User: The target is a DUF985 domain-containing protein.

Target sequence: MEIKDLIKHFNLEPHPEGGYFKESYRAQSKTQTPNGERNVSTAIYFLIPNGKKSAFHRIASDEVWHFYLGVPLNIFEISPYGTLTKVVLGQDLKAGQKLQHVIPAGTWFGAIPENNSGYSFVGCTVAPGFDFEDFEMANRSKLIEMYPDAKNIIEMLTD

Starting minibinder sequence: GEKERKARLDKIVRKRIKSFDELQAKAVAPADKYKIRLYKLYSKKILMKNRGNKKEVIKVYREVVELNKEAGAKQLLEDAERKLKEAKQ

Co-folded model of the target and the binder:
Amino acid sequence: MEIKDLIKHFNLEPHPEGGYFKESYRAQSKTQTPNGERNVSTAIYFLIPNGKKSAFHRIASDEVWHFYLGVPLNIFEISPYGTLTKVVLGQDLKAGQKLQHVIPAGTWFGAIPENNSGYSFVGCTVAPGFDFEDFEMANRSKLIEMYPDAKNIIEMLTD
Amino acid sequence: GEKERKARLDKIVRKRIKSFDELQAKAVAPADKYKIRLYKLYSKKILMKNRGNKKEVIKVYREVVELNKEAGAKQLLEDAERKLKEAKQ
């Protein structure tokens, strides 16, 4: 399955954060959050070609990443306490890869395919549902100032 | 309290907008210019909503609509149009 075939089949569009996406689901039901009313849940398809990334960001909801196709995807997280962790999303369960991973609300995270030809194709579900009011793109210098021990990873996953 | 929480949010979002102004001045690639403008507009929307300024929230959503029209970003345009309609109600 080639990148062009996935883009065409799923009607994927460039995402501002990187890669290509399609919102496949937005619940009609609403819930209240500290930042206002939100749809109960949203889901997207997300395609990250080799050489591209999902830059470091955070949101005010839990986000679940679901591995579908392609090469393994590295997810890097910085907890509110400054702990840097790495999760590999993929199909090789014997190697400790995960098919599904929850990023808790307020966690800085970014994602990049393992370097090779190809892509990582995933799903992302957000509950309460995605809204740009809850989204914050990382500022490189400010994030390094807060978490200097993660400098190299921050530089890799910011612009 | 609520007053202190709103003041804290105002300060945080103003600093975020200032950071985007600095990035905007340096951006060269069209895709980078688009995303910085988009994120800055949504930050401004948070600021105006926090201040209770409905007229400015509507104005910001109109700007998001125009930005996504210019960029050909169909899904984000549809999202912005829905939010604009809701904000006018």

Reply: Every structure and change in binding described here is predicted, not measured.

User: What does K35Q/K49Q do to the binder in the first trial?

Reply: It ranks far worse than the starting sequence. Both lysines sit on binder helix 2 and form salt bridges, K35 with target D159 and K49 with target E133. Q35 still touches target P16 and adds a hydrogen bond to its backbone, while Q49 has no stable partner, giving up a bond to the backbone of target N35 as well. Losing two charge pairs probably explains the drop, though their shares cannot be separated.

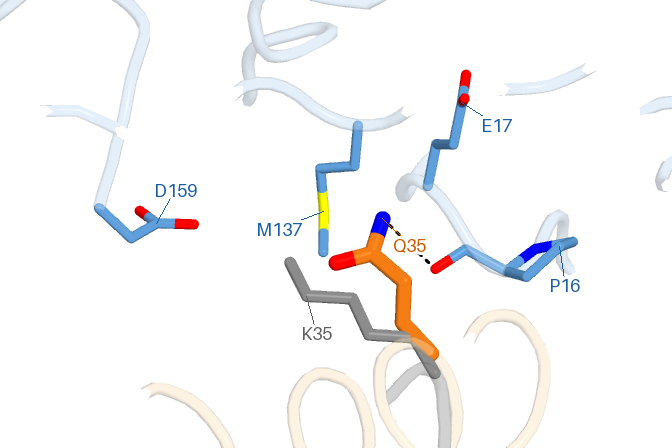
K35Q beside target P16, E17, M137 and D159, with the old side chain gray, the new one orange and target residues blue. Here and below, any dashes link polar atoms that lie close in one sampled model; the text follows the consensus of the predictions, so the two can differ.

User: How about I46L, also on helix 2?

Reply: This substitution is predicted to be harmless but no help, so the parent sequence stays as it is. Leucine keeps isoleucine's contact with target E133 and also reaches target N35. Binder helix 1 picks up contacts, while binder Y39 loses its hydrogen bond to the backbone of target E17, so gains and losses may cancel.

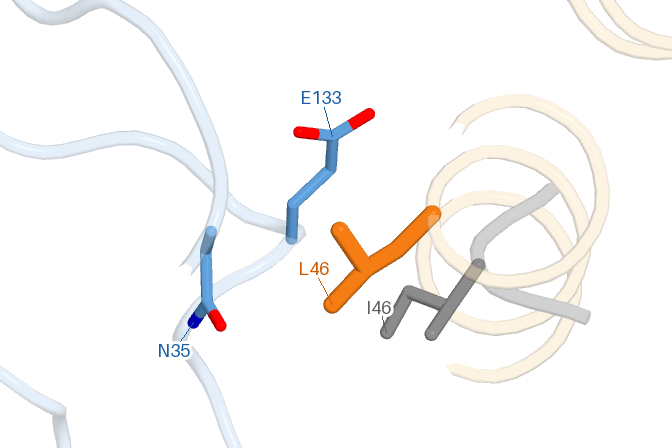
I46L with target N35 and E133.

User: What happens with R82D/K83M on helix 4?

Reply: The pair is predicted to diminish binding sharply. In the parent sequence, K83 forms a salt bridge with target D131, and R82 lies near the similarly charged target R26. The variant cannot be placed reliably on the target, so its contacts are unknown. Aspartate might seem a better neighbor for an arginine, but methionine cannot keep the salt bridge, and either substitution could be responsible.

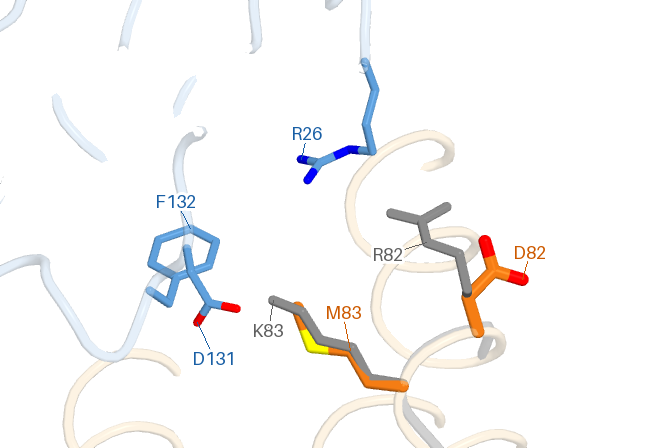
R82D/K83M overlaid on the parent sequence's pose, with target R26, D131 and F132.

User: And R16K/D79W?

Reply: That ranks worse. On binder helix 1, lysine preserves R16's salt bridge with target E136 but not its packing against that residue. On helix 4, D79 only grazes target R26, whereas tryptophan lies against target D131 and F132. Binder L38 meanwhile loses contact with that phenylalanine. The bulky ring may disturb existing packing, although the lysine could also contribute.

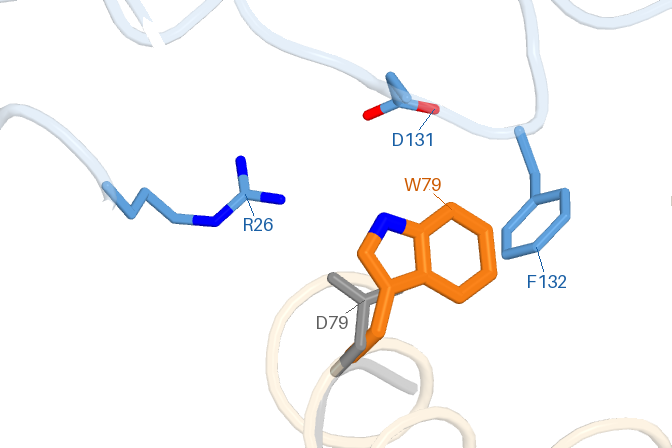
D79W with target R26, D131 and F132.

User: How does K15Q/K35E fare?

Reply: It is predicted to be very harmful. Binder position 15 only brushes target K142 with either side chain. E35 still rests on target P16, but puts a negative charge beside target D159, where lysine makes a salt bridge. Turning attraction into repulsion is the likely cause, consistent with the trial containing K35Q, though neither changes position 35 alone.

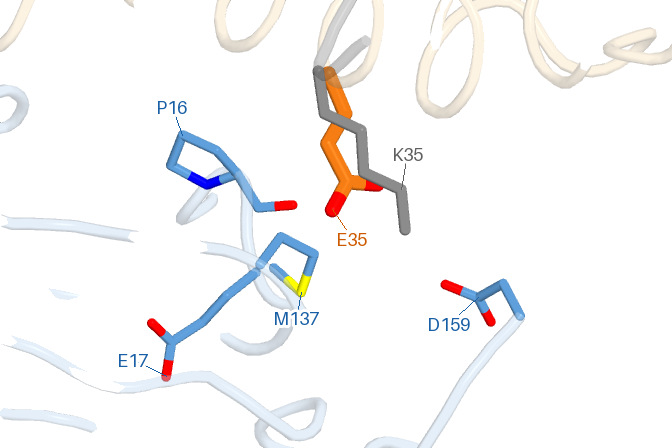
K35E with target P16, E17, M137 and D159.

User: What about Y42H on helix 2?

Reply: Y42H ranks better and becomes part of the parent sequence. Both rings pack against target F132. Nearby, binder K49 settles against target E133, losing its hydrogen bond to the backbone of target N35 and its unfavorable closeness to target R38. The smaller ring may let neighboring side chains fit better, but its own contacts do not explain the gain.

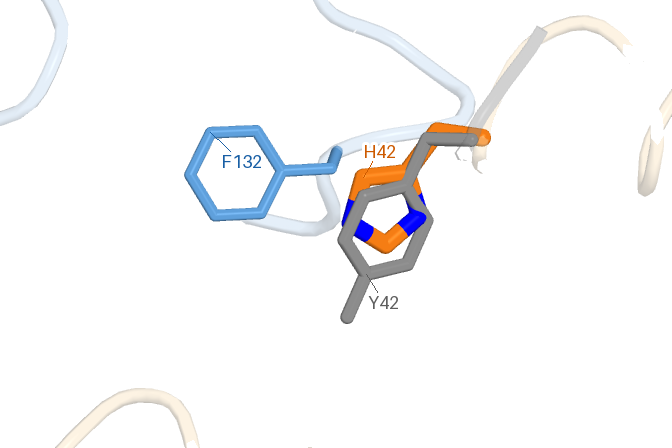
Y42H with target F132.

User: What does L76P do on helix 4?

Reply: Predicted binding falls steeply. Binder L76 sits against a hydrophobic patch formed by target P16, F21 and F132, and with proline no dependable bound arrangement emerges. Proline lacks both leucine's reach and the backbone hydrogen that helices use for bonding, so it could spoil the packing and the local shape together.

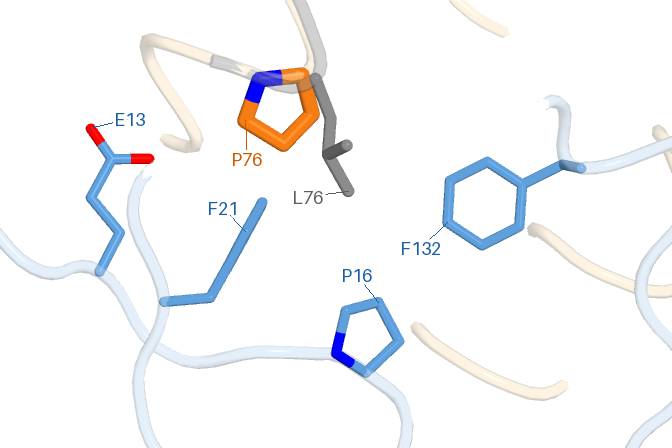
L76P overlaid on the parent sequence's pose, with target E13, P16, F21 and F132.

User: And Y39N/I46Y?

Reply: This variant ranks far worse, and its position on the target is uncertain. In the parent sequence, Y39 spreads across target P16, F132, F135 and M137, while I46 touches target E133. A small, polar asparagine is unlikely to cover that nonpolar surface, and tyrosine at 46 may crowd its neighbors. The trial does not distinguish these effects.

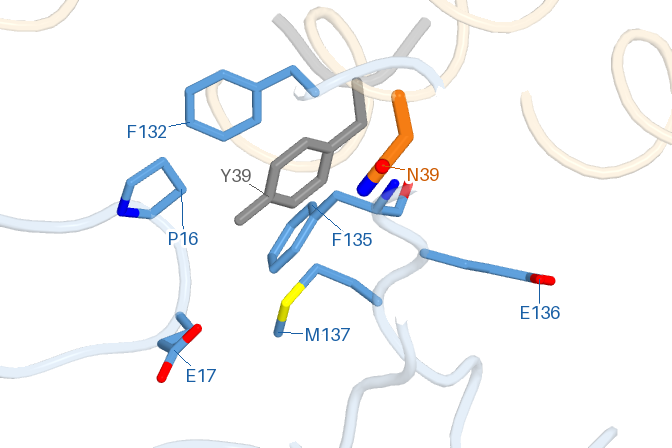
Y39N with target P16, E17, F132, F135, E136 and M137.

User: What comes of Q75R on helix 4?

Reply: It is predicted to diminish binding greatly. Binder Q75 fits against target E13, F21 and K22 and hydrogen bonds to the backbone of target F21 and E23, while its own backbone bonds to target E13. The arginine variant yields no trustworthy placement. Glutamine's amide both donates and accepts hydrogen bonds, whereas arginine's longer side chain only donates, which probably suits this stretch of backbone poorly.

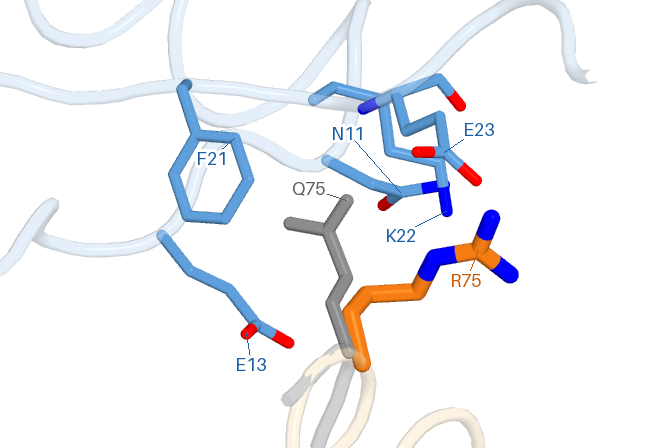
Q75R overlaid on the parent sequence's pose, with target N11, E13, F21, K22 and E23.

User: How does M48E compare?

Reply: It ranks about the same and is not kept. Although position 48 is on binder helix 2, neither methionine nor glutamate makes lasting contact with the target, which may be why the added charge is tolerated.

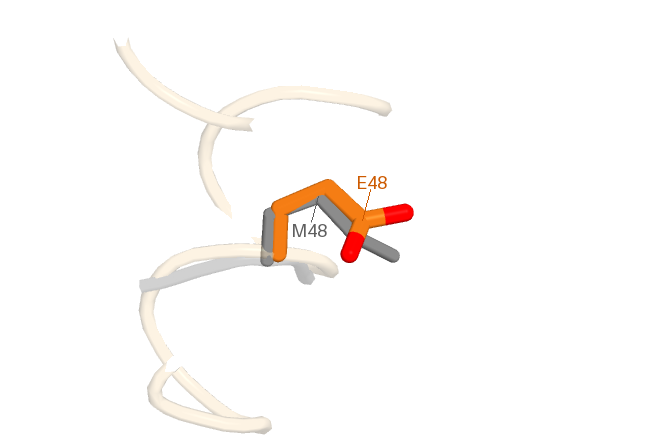
M48E, with no target residue close enough to draw.

User: What about F20V/I46L?

Reply: Together they are predicted to boost binding, and both enter the parent sequence. L46 again adds target N35 to its contact with target E133, while position 20 on helix 1 has no consistent target partner before or after. Other contacts on that helix rearrange. Binder R16 trades its salt bridge with target E136 for a hydrogen bond to the backbone of target E133. Binder S19 shifts its hydrogen bond from target K142 to N139 and packs against the lysine. I46L alone is neutral in the earlier background, so the gain could come from F20V, the combination or the presence of H42.

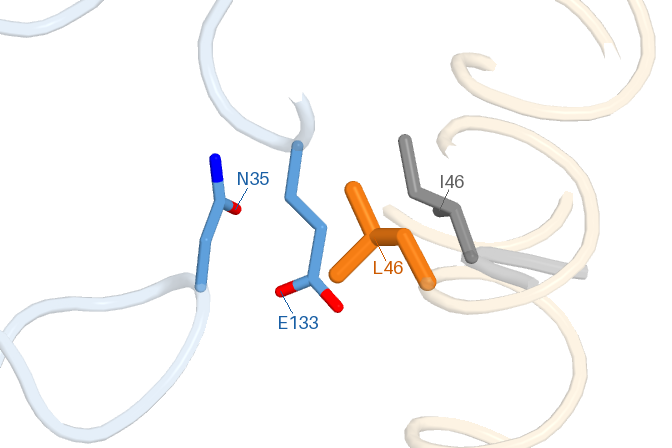
I46L beside target N35 and E133.

User: What is the effect of L76I?

Reply: It ranks worse. Isoleucine retains contact with target P16 and F132 but misses F21, and binder S19 no longer packs against target K142. Since the two side chains match in size and are both hydrophobic, shape probably matters here: isoleucine branches closer to the backbone and may fit the patch less well.

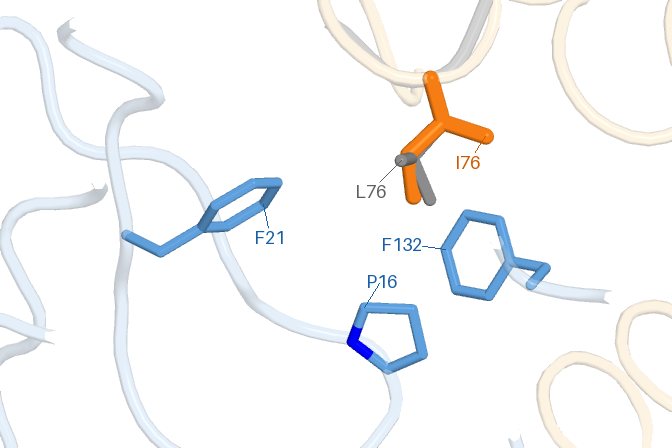
L76I with target P16, F21 and F132.

User: And V64L/D79M?

Reply: Predicted binding is essentially unchanged, so neither is carried forward. Position 64 on binder helix 3 has no regular target contact either way. M79 packs against target R26, which aspartate hardly reaches, and binder R82 is no longer close to that positive charge. Binder L76 loses contact with target F21, however. These changes may offset each other, and they suggest that losing this contact alone need not explain the L76I result.

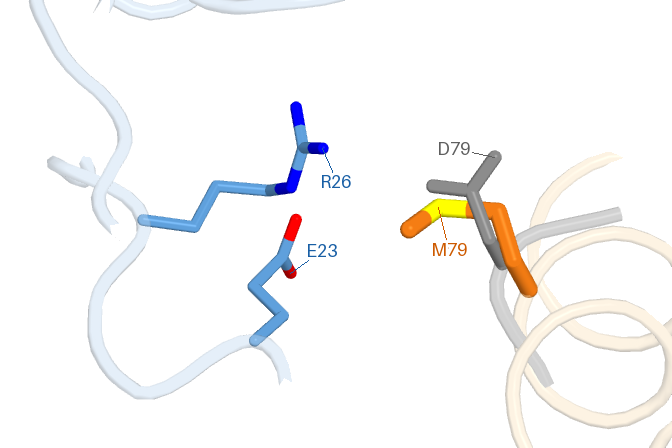
D79M with target E23 and R26.

User: What does L9K do on helix 1?

Reply: It ranks level with the parent sequence and is left out. Leucine only skims target P34 and N35, whereas lysine hydrogen bonds to the backbone of the first and both bonds to and packs against the second. The extra contacts bring no evident benefit, perhaps because restraining a flexible lysine and displacing its water costs as much as they return.

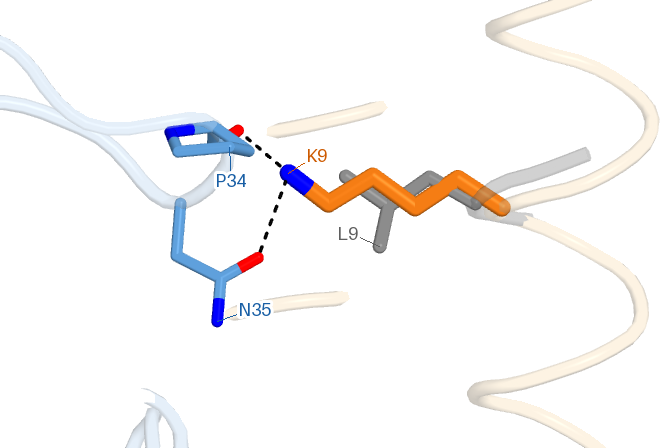
L9K with target P34 and N35.

User: How does L76R fare?

Reply: Arginine here is predicted to be very harmful. It keeps leucine's contact with target F132 but loses P16 and F21. Binder L38 also comes off target P16, and the backbone of binder K74 loses its bond to target E13, despite new contacts from binder K35 and Q75. A charged group probably fits this hydrophobic patch badly. Along with proline and isoleucine, it points to a preference for leucine's shape and nonpolar character.

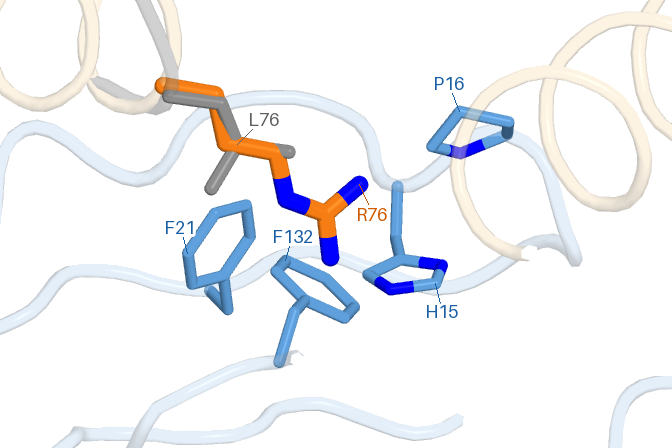
L76R with target H15, P16, F21 and F132.

User: What about K45A on helix 2?

Reply: K45A is predicted to be helpful and joins the parent sequence. Lysine forms a salt bridge with target E133, which alanine scarcely touches. In its place, binder H42 packs against that glutamate and binder Y61 hydrogen bonds to it. Farther away, target E13 gains a bond from binder Q75 and loses one from binder K74. Binder K49 already pairs with target E133, so a second lysine may contribute less than the contacts its removal allows.

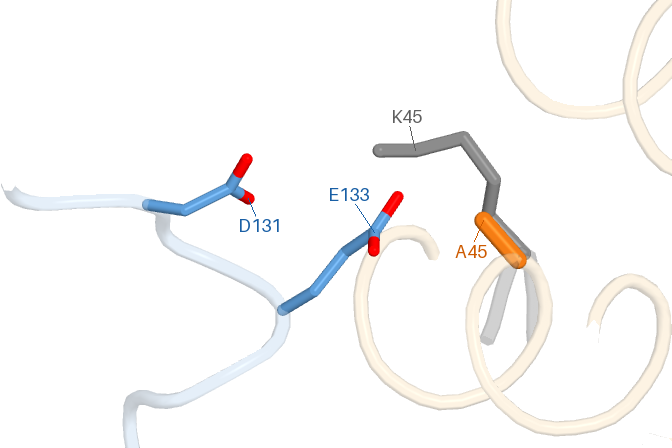
K45A with target D131 and E133.

User: And D32E, on the same helix?

Reply: The ranking hardly moves, and D32 stays. The binder's aspartate lies near the negative charge of target D159, while glutamate makes only marginal contact with it. The substitution keeps the charge and gains no favorable partner, which plausibly explains the neutral result.

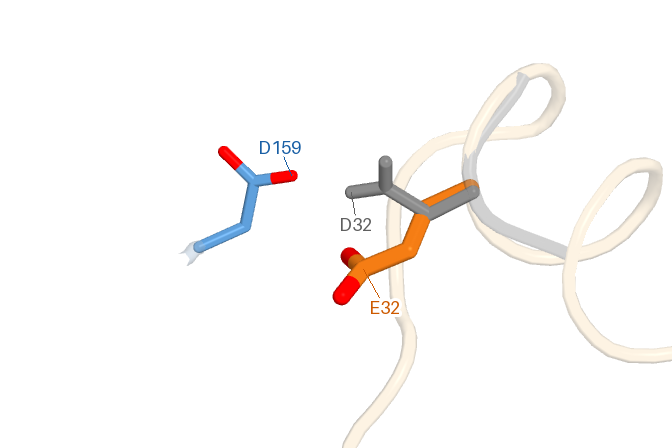
D32E with target D159.

User: Which sequence ranks best overall?

Reply: The one carrying F20V/Y42H/K45A/I46L, which ranks far better than the start and has a confidently predicted interface.

Its sequence is: GEKERKARLDKIVRKRIKSVDELQAKAVAPADKYKIRLYKLHSKALLMKNRGNKKEVIKVYREVVELNKEAGAKQLLEDAERKLKEAKQ

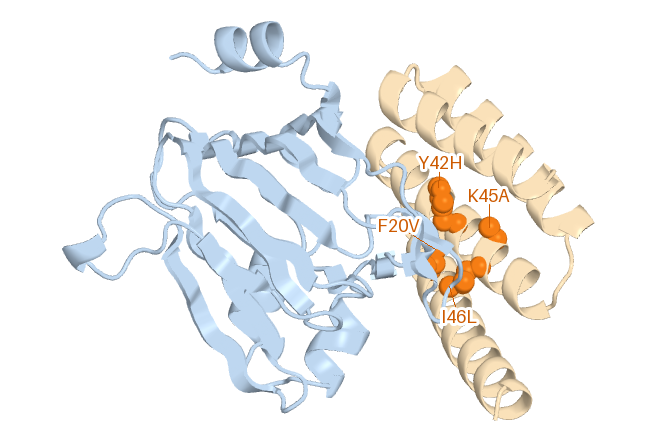
The whole final complex, with the target pale blue, the binder pale orange and side chains that differ from the start as orange spheres.

User: What does this target want from a binder?

Reply: The predictions favor hydrophobic coverage of target P16, F21, F132, F135 and M137, supplied mainly by binder L38, Y39 and L76. Single substitutions most clearly support leucine at 76, glutamine at 75 for bonding to the target backbone, histidine over tyrosine at 42, and alanine over lysine at 45. Support for a large aromatic residue at 39, and for V20 with L46, comes from paired substitutions.

Around that patch, the predictions favor binder lysines at 35, 49 and 83, facing target D159, E133 and D131 respectively, although none is tested alone. They argue against proline, charge or early branching at binder position 76, arginine at 75, and probably an acidic residue at 35 or tryptophan at 79. More contacts do not always help: added hydrogen bonds at binder position 9 leave predicted binding unchanged, while giving up the salt bridge at 45 improves it.